The surface that this nanobody covers on the bacterial small ribosomal subunit protein bS6 is mostly beta sheet, where aliphatic and aromatic side chains lie among charged ones, bordered by loops and part of a helix. All structures and binding effects described here are computed, and none has been measured.

Target sequence: MKTKTTKATKTVKISKEIKTAETKPVVGVAHQYELVVVYPSSENELGAEKLISEKCKKRSLKVVSVDKWGTKTMAYEIKKQSRGYYLKLVIEGAAEAVQLLEKDLQMDDTMLRFLLIRI

Starting nanobody: EVQLLESGGGEVQPGGSLRLSCAASGFTLIGDSVHWYRQAPGKQREWVSTIFDGVFQLYASSVKGRFTISRDNAKNTLYLQMSSLRAEDTAVYYCAKSVWDKEGLGQVYYWGQGTLVTVKP

Modelled complex:
């Protein structure tokens, strides 16, 4: 397992460069946000949670809590669907990371609706 | 053309109650999201409550259990019933509507002029 030790040592030196590139860690004060997402009801409960959690992790956002509202009838039809699967999350991170998440959600073709509010 | 007009602000003692109204014209309140925000002196505007997707009520933790958002579709009016008011609730309260702008890649907000709520210590 010698190669992993050698790679870890090299990674430490590379991580100095990566840490320099990672000097864009969470910039600014972390804040909490309310995020509601509505996925198609064909997405199962675990799939929807996994999708949104991975999007948050990609942007270095912490998921503080998840509230499963379940499948509900929407106020009006979206993408030929009258029902959606609703999740409410509290997430935490810098405003810049949340702005990137917002763009990711806007680009997600499976997303029916979302709401993102700084709390 | 879209207009939101808040009313019902005023002066109240701690522990008291107040009901804010927001009359909408130029659009209906059905279907999209409508909100209450507030701005205390010297502070950033902060979110208070939302009716999301026409049906779901959301509240900031500082007001949950004390404030109730509702609407009357026949009157095209949004309400905020405030109870157990505290000095820290003193602020200008704003009604807002957000709509999807397909071209702008998100929601666009329309704001009212605000109504002042003062909770005397």
């Amino acid at each position: 397992m010698k190669t992993k030790t050698t790679k870890a040592t090299k990674t430490v030196k590379i991580s100095k460069e990566i840490k320099t590139a990672e000097t864009k860690p969470v910039v600014g004060v972390a804040h909490q946000y309310e995020l509601v997402v509505v996925y198609p009801s064909s997405e199962n409960e675990l799939g929807a949670e996994k999708l949104i959690s991975e999007k948050c992790k990609k942007r270095s956002l912490k998921v503080v809590s998840v509230d499963k509202w379940g499948t509900k009838t929407m106020a009006y039809e979206i993408k030929k669907q009258s029902r959606g699967y609703y999740l409410k999350l509290v997430i935490e991170g810098a405003a810049e990371a949340v702005q990137l998440l917002e763009k990711d959600l806007q680009m997600d073709d499976t997303m029916l609706r979302f709401l993102l509010i700084r709390i | 053309e879209v207009q939101l007009l808040e009313s019902g602000g005023g002066e109240v003692q701690p522990g008291g109650s107040l009901r804010l109204s927001c009359a909408a014209s130029g659009f209906t309140l059905i279907g999209d999201s409508v909100h209450w925000y507030r701005q205390a002196p010297g502070k950033q505007r902060e979110w208070v409550s939302t009716i999301f997707d026409g049906v779901f009520q959301l509240y900031a933790s500082s007001v949950k259990g004390r404030f109730t958002i509702s609407r009357d579709n026949a009157k095209n009016t949004l309400y905020l019933q405030m109870s157990s008011l505290r000095a820290e609730d003193t602020a200008v309260y704003y009604c807002a509507k957000s709509v999807w702008d397909k071209e702008g890649l998100g929601q666009v907000y329309y704001w009212g002029q605000g109504t002042l709520v003062t909770v005397k210590p």

Residues are numbered sequentially along each chain, not by an antibody scheme. Mutations are always in the binder, and target residues are identified as such.

At the start, the binder's CDR2 loop sets Phe52 against a patch that includes target Val36, Val38 and Leu115, while Phe56 and Leu58 rest on target Trp69. Binder Asp53 hydrogen-bonds to target Tyr86, and Asp32 in CDR1 to target Tyr76. From CDR3, Trp100 meets target Phe114.

## Round 1: positions 31 and 58

Gly31 to Ile with Leu58 to Asn is computed to be unfavorable and is dropped. Binder Asn58 trades leucine's packing on target Trp69 for a hydrogen bond to target Glu34, while Ile31 finds no lasting partner. An exposed hydrogen bond may poorly replace a hydrophobic contact, though either mutation could be responsible.

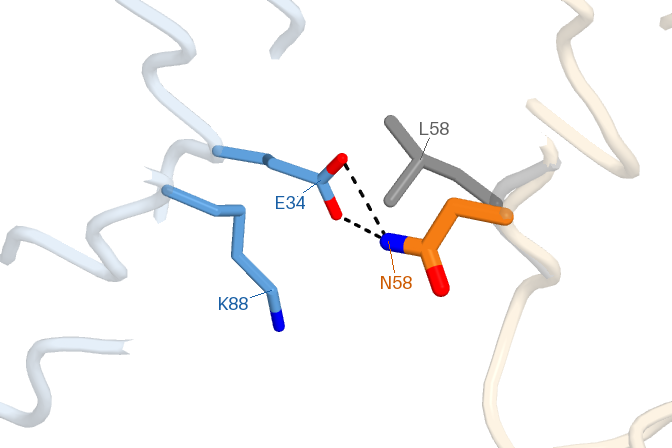
Leu58 to Asn near target Glu34 and Lys88, with the old binder overlaid on the new pose, the old side chain gray, the new one orange and target residues blue. Throughout, dashed lines are the polar contacts of just the one model drawn; the description keeps to bonds found in a majority of the models.

## Round 2: positions 106 and 109

With Gly106 to Arg and Tyr109 to Trp, the nanobody is predicted to bind better and becomes the best design so far. Neither CDR3 site explains why: position 106 still only grazes target Gln106, and 109 has no stable contact. The binder shifts, and target Arg113 gains packing from binder Trp100 while losing a salt bridge to binder Asp53.

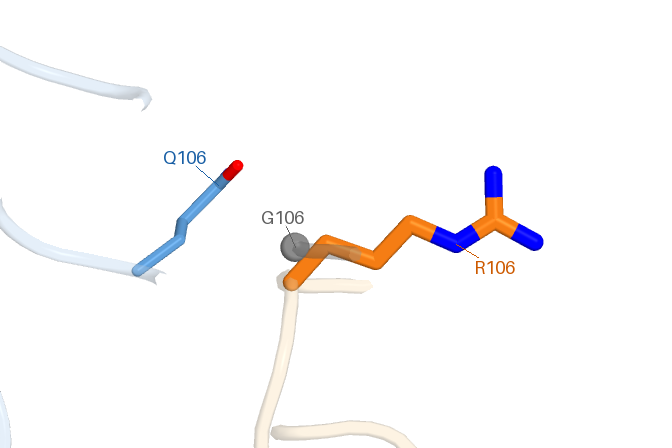
Gly106 to Arg beside target Gln106.

## Round 3: positions 31 and 105

When Gly31 to Pro accompanies Leu105 to Pro, the modelled interaction gets weaker, so neither is kept. Binder Pro31 gains backbone hydrogen bonds to target Tyr76 and Arg113. However, binder Asp32 loses its bond to target Tyr76, and Pro105 lacks leucine's backbone bond to target Gln106.

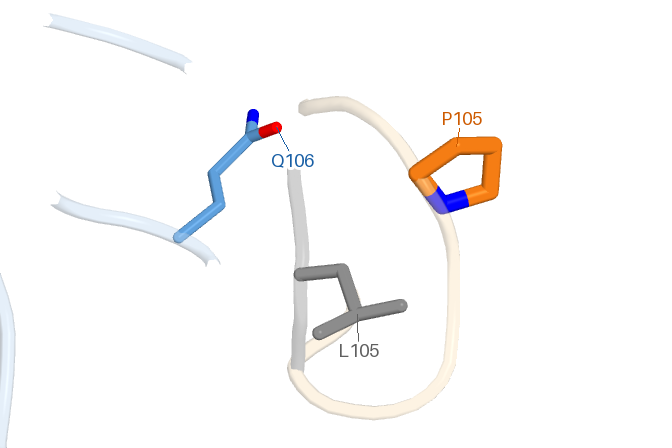
Leu105 to Pro beside target Gln106, with the old binder overlaid.

## Round 4: position 105

Leu105 to Pro alone is also computed to be unfavorable, and leucine stays. The backbone bond to target Gln106 gives way to packing against target Met111 and Phe114. Proline restricts the backbone and has no amide hydrogen, which may suit this part of CDR3 poorly.

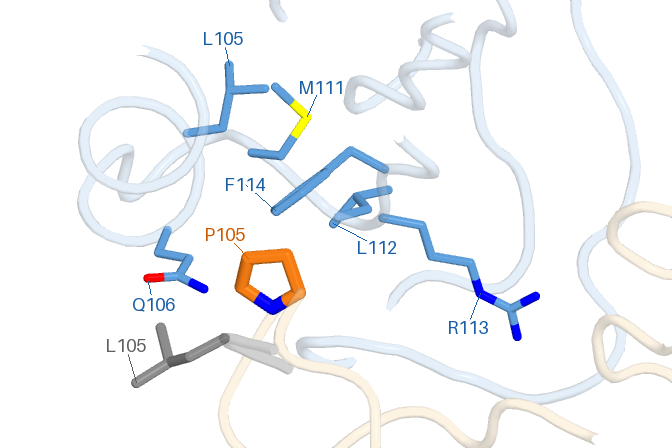
Leu105 to Pro near target Gln106, Met111 and Phe114, with the old binder overlaid.

## Round 5: positions 35 and 59

His35 to Lys with Tyr59 to Asn makes the nanobody far less likely to bind, by the model, and both are discarded. The original residues only brush the sheet. Binder Lys35 now leans on target Ile117, and Asn59 has no steady partner. As the binder moves, its Asp32 bond and Trp100 packing disappear, which may account for the large effect.

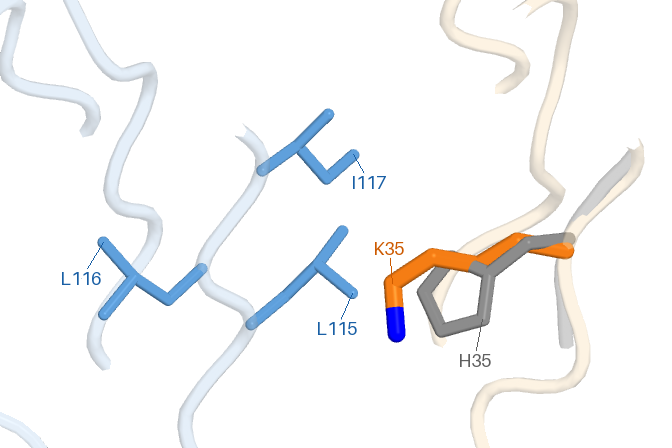
His35 to Lys near target Leu115 and Ile117, with the old binder overlaid.

## Round 6: position 35

His35 to Ile is predicted to bind worse, so histidine remains. Isoleucine only skims target Leu115, although a shift brings binder Ser33 and Trp109 against that residue. The contacts offer no clear reason for the decline.

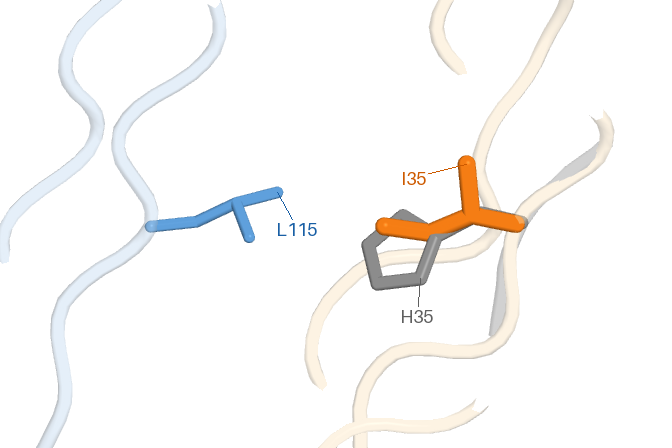
His35 to Ile beside target Leu115, with the old binder overlaid.

## Round 7: positions 56 and 107

Phe56 to Trp plus Gln107 to Phe weakens the modelled interaction and is set aside. The larger ring at 56 meets the same target residues, Trp69, Lys72 and Tyr86. Binder Phe107 exchanges a hydrogen bond to the target Phe114 backbone for packing on target Glu102 and Phe114, and binder Asp32 again loses its bond. The added bulk apparently fails to repay these polar losses.

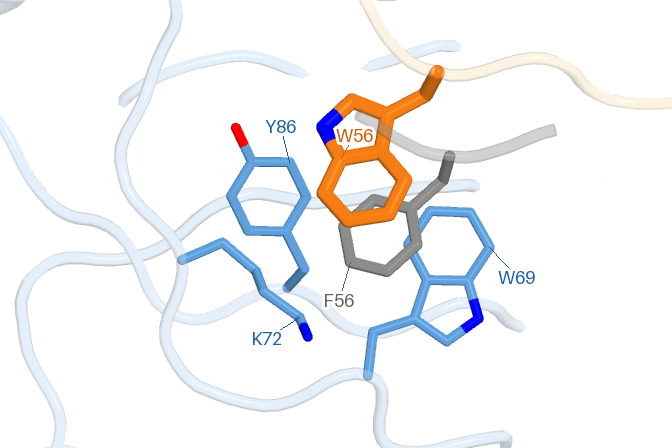
Phe56 to Trp among target Trp69, Lys72 and Tyr86.

## Round 8: position 31

Gly31 to Pro alone leaves predicted binding about the same and is not adopted. Proline rests on target loop residues Ala75 and Tyr76, which glycine scarcely reaches. This suggests that binder Pro105 is the main liability in round 3.

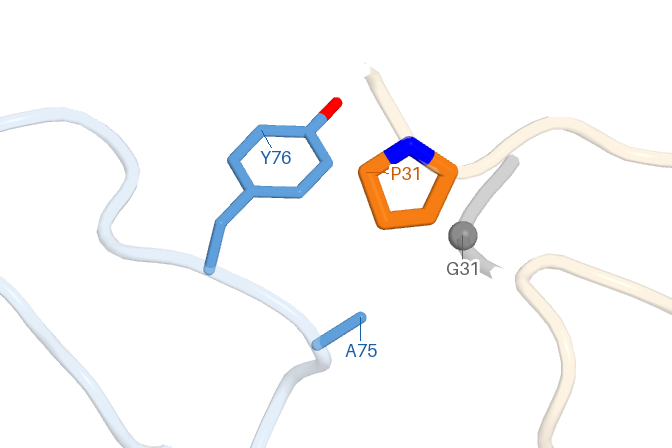
Gly31 to Pro beside target Ala75 and Tyr76.

## Round 9: position 100

With Trp100 to Tyr, the modelled interaction gets stronger, giving a new best design so far. Tryptophan lies against target Arg113 and Phe114; tyrosine keeps the first contact and hydrogen-bonds to the backbone of the second. Binder Leu105 also settles onto target Gln106, Met111 and Arg113. The smaller, hydroxyl-bearing ring may let CDR3 fit this surface more comfortably.

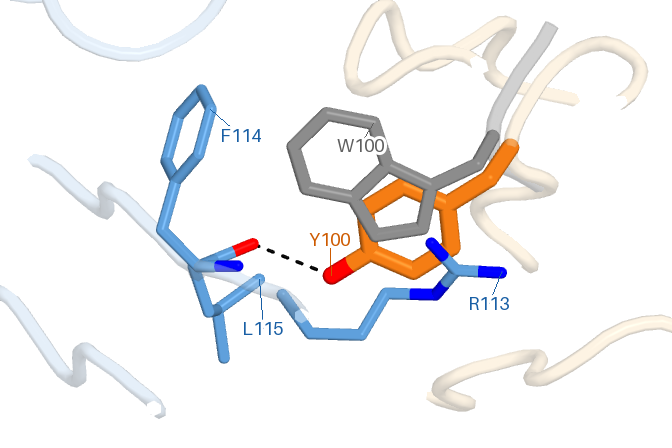
Trp100 to Tyr near target Arg113, Phe114 and Leu115, with the old binder overlaid.

## Round 10: position 98

Ser98 to Gln is computed to be unfavorable, and serine is retained. Neither side chain steadily contacts the target, but the binder shifts and its Tyr100 loses hold of target Arg113 and Phe114. The longer side chain may act indirectly, by displacing CDR3.

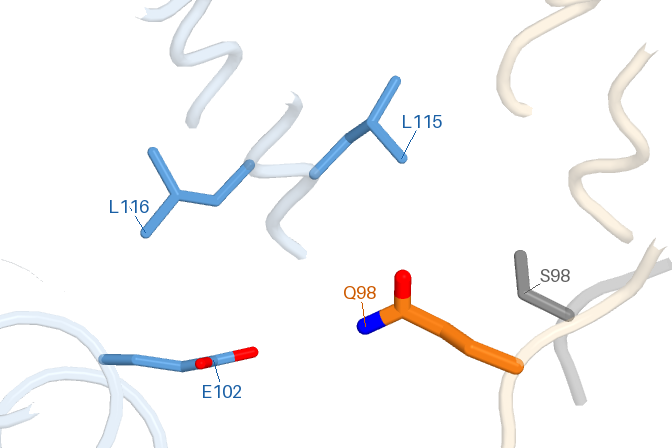
Ser98 to Gln near target Glu102, Leu115 and Leu116.

## Round 11: positions 33 and 108

Ser33 to Ala with Val108 to Glu makes the nanobody more likely to bind, by the model, and both join the best design so far. The pose changes, but neither position has a stable target partner before or after, so contacts leave the gain unexplained.

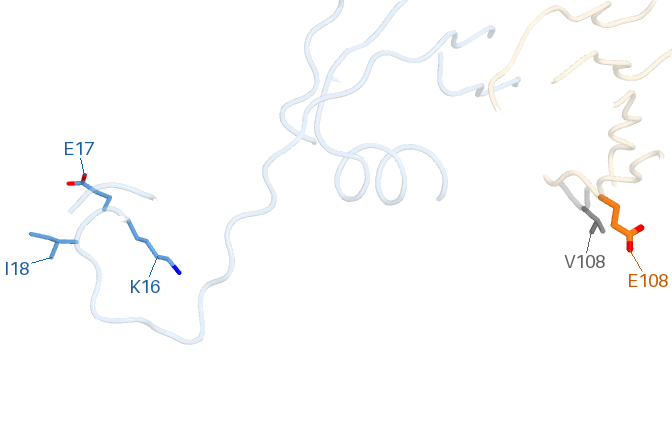
Val108 to Glu with target Lys16, Glu17 and Ile18.

## Round 12: positions 53 and 104

The variant carrying Asp53 to Phe and Gly104 to Met is predicted to bind far worse and is rejected. Binder Asp53 hydrogen-bonds to target Tyr86 and the target Ala75 backbone, whereas phenylalanine merely lies against target Tyr86 and Arg113. Binder Met104 loses glycine's backbone bond to target Arg113. Two loops thus give up polar anchors, and their shares of the cost cannot be separated.

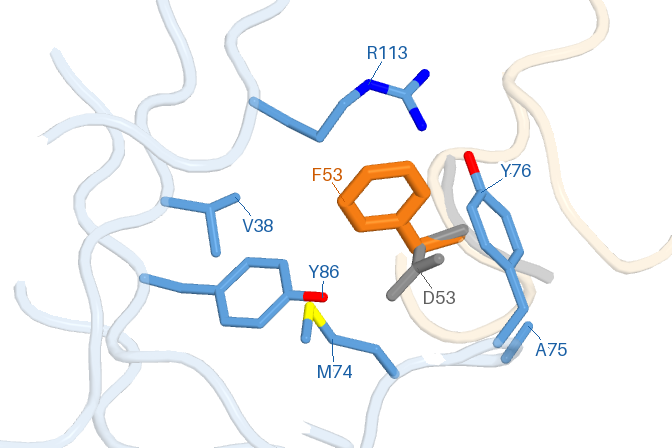
Asp53 to Phe among target Ala75, Tyr86 and Arg113.

## Round 13: positions 32 and 52

Asp32 to Thr with Phe52 to Tyr is computed to be highly unfavorable and is not carried forward. Beforehand, binder Asp32 bonds to target Tyr76, and binder Phe52 covers target Val36, Val38, Tyr86 and Leu115. The variant cannot be placed reliably on the target, so its contacts are unknown. Disturbing both anchors may be too much.

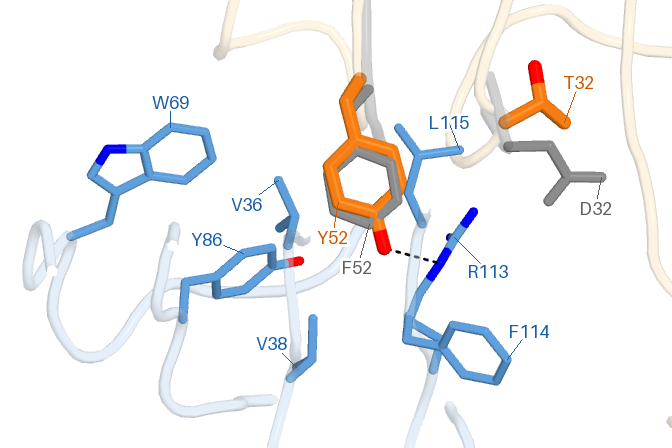
Phe52 to Tyr and Asp32 to Thr, with target Val36, Val38, Tyr86 and Leu115.

## Round 14: positions 100 and 105

After Tyr100 to Phe and Leu105 to Pro, the modelled interaction gets much weaker, and the pair is dropped. Lacking a hydroxyl, binder Phe100 still meets target Arg113 but loses the bond to the target Phe114 backbone. Proline keeps leucine's partners, yet round 4 suggests it shares the blame.

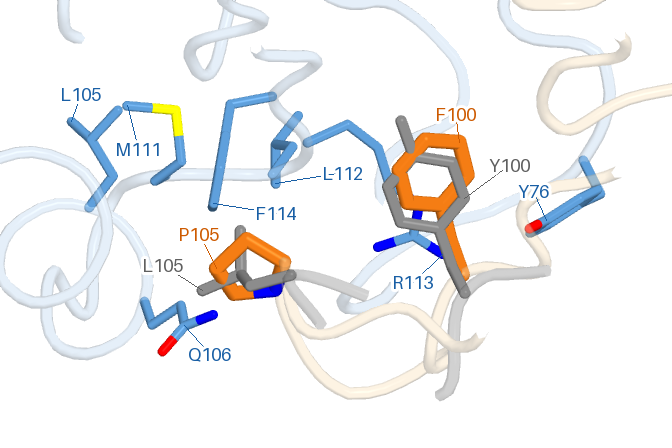
Tyr100 to Phe and Leu105 to Pro near target Met111, Arg113 and Phe114.

## Round 15: positions 100 and 105

Tyr100 to Trp with Leu105 to Pro is far less likely to bind, by the model, and is also dropped. Tryptophan preserves the bond to target Phe114, and proline preserves leucine's contacts, but binder Gly104 loses its bond to target Arg113. The hydrogen bond from position 100 is evidently not enough, and loop shape probably matters too.

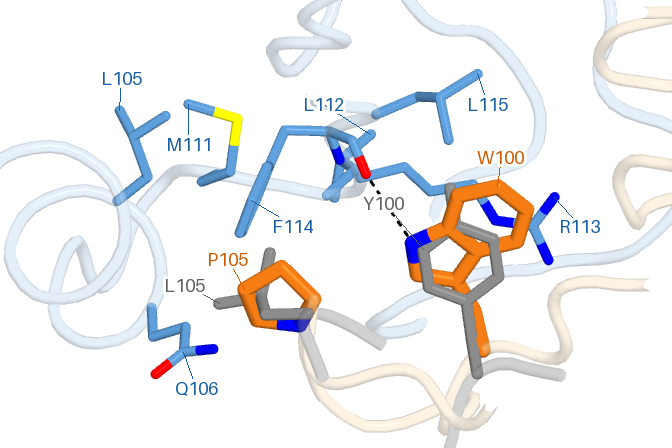
Tyr100 to Trp and Leu105 to Pro near target Arg113, Phe114 and Leu115.

## Round 16: positions 52 and 104

Phe52 to Tyr with Gly104 to Glu is predicted to bind much worse, so neither stays. Binder Tyr52 gains a hydrogen bond to target Arg113 but leaves target Val38. In CDR3, positions 104 and 100 lose their hydrogen bonds, and Leu105 loses some packing. The hydroxyl may suit the hydrophobic patch poorly, or the loop may need glycine's flexibility.

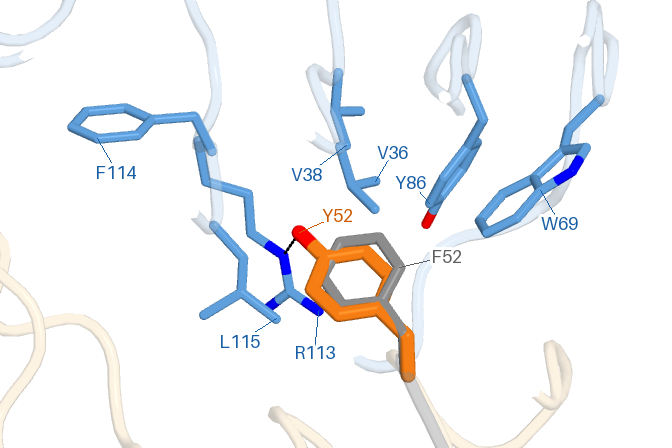
Phe52 to Tyr among target Val36, Val38 and Arg113, with the old binder overlaid.

## Round 17: positions 53 and 106

Together, Asp53 to Ser and Arg106 to Gln are computed to be strongly unfavorable and are discarded. Binder position 106 still rests on target Gln106, but the shorter Ser53 loses the hydrogen bonds to target Ala75 and Tyr86. That loss is the likelier cause, though it is not tested alone.

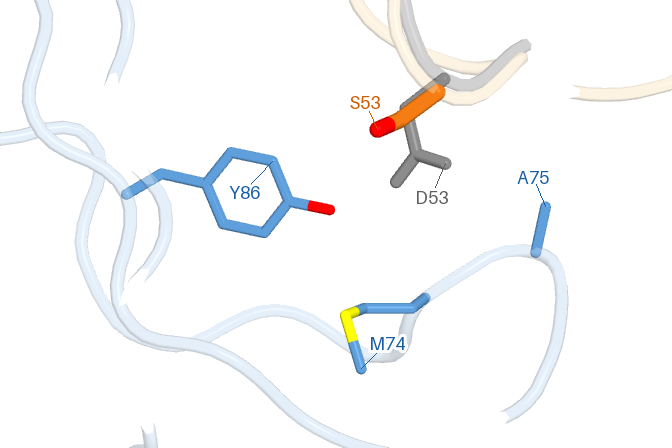
Asp53 to Ser near target Met74, Ala75 and Tyr86.

## Round 18: position 50

Thr50 to Ala weakens the modelled interaction, so threonine stays. Its light contact with target Leu115 and Ile117 vanishes, and binder Trp47 parts from target Glu34. Threonine may fill space that supports neighboring contacts.

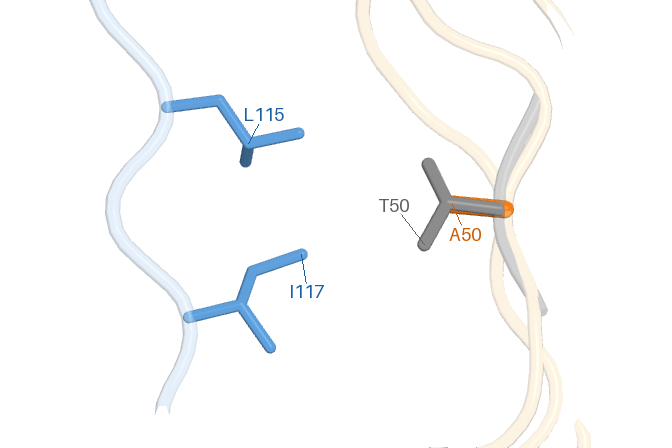
Thr50 to Ala beside target Leu115 and Ile117.

## Round 19: position 106

Arg106 to Lys is computed to be roughly neutral, and arginine is retained. Both long, positive side chains lie against target Gln106. New hydrogen bonds from binder Lys102 to target Arg113 and from binder Glu103 to target Lys79 bring no clear advantage.

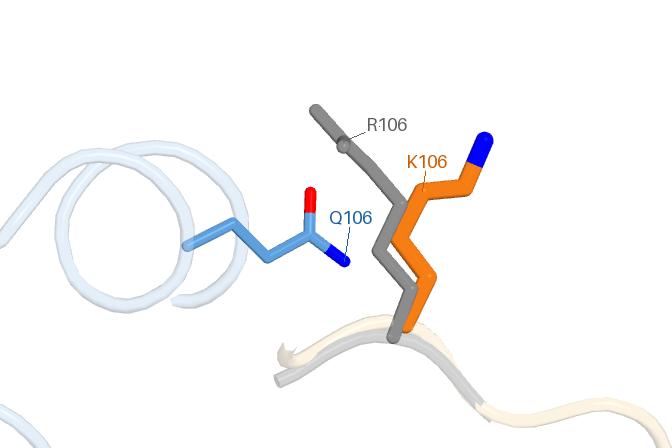
Arg106 to Lys beside target Gln106.

## What the target wants

The best design overall carries Ser33 to Ala, Trp100 to Tyr, Gly106 to Arg, Val108 to Glu and Tyr109 to Trp. It is predicted to bind far better than the starting nanobody, and its interface is modelled with confidence.

Final sequence: EVQLLESGGGEVQPGGSLRLSCAASGFTLIGDAVHWYRQAPGKQREWVSTIFDGVFQLYASSVKGRFTISRDNAKNTLYLQMSSLRAEDTAVYYCAKSVYDKEGLRQEWYWGQGTLVTVKP

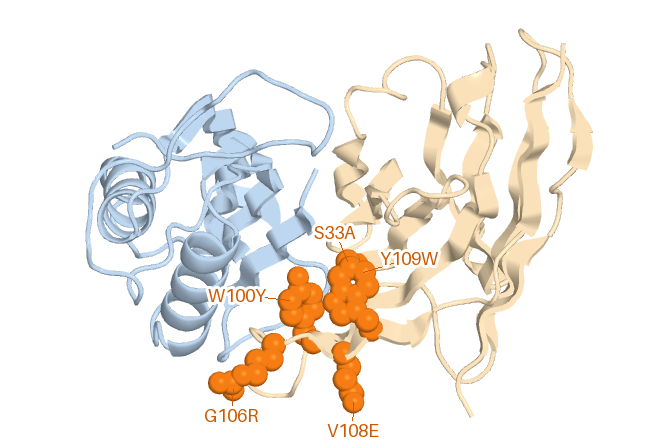
The final complex, with the target pale blue, the binder pale orange and side chains that differ from the start as orange spheres.

The predictions favor hydrophobic cover for the sheet: binder Phe52 over target Val36, Val38 and Leu115, binder Phe56 and Leu58 on target Trp69, and the binder's framework Trp47 on target Ile117 and Ile119. Beside this core they favor hydrogen-bonding aspartates, with binder Asp32 reaching target Tyr76 and binder Asp53 reaching target Ala75 and Tyr86. In CDR3, they favor Tyr100, Gly104 and Leu105 around target Arg113 and Phe114, with either arginine or lysine at binder position 106.

In the binder, the predictions argue against Pro105, Gln98, Ile35 and Ala50, each unfavorable alone. Replacing Phe52, Asp53 or Gly104 accompanies large predicted losses, although only paired mutations test these sites. Above all, they discourage adding contacts at the expense of established hydrogen bonds or the fit of CDR3.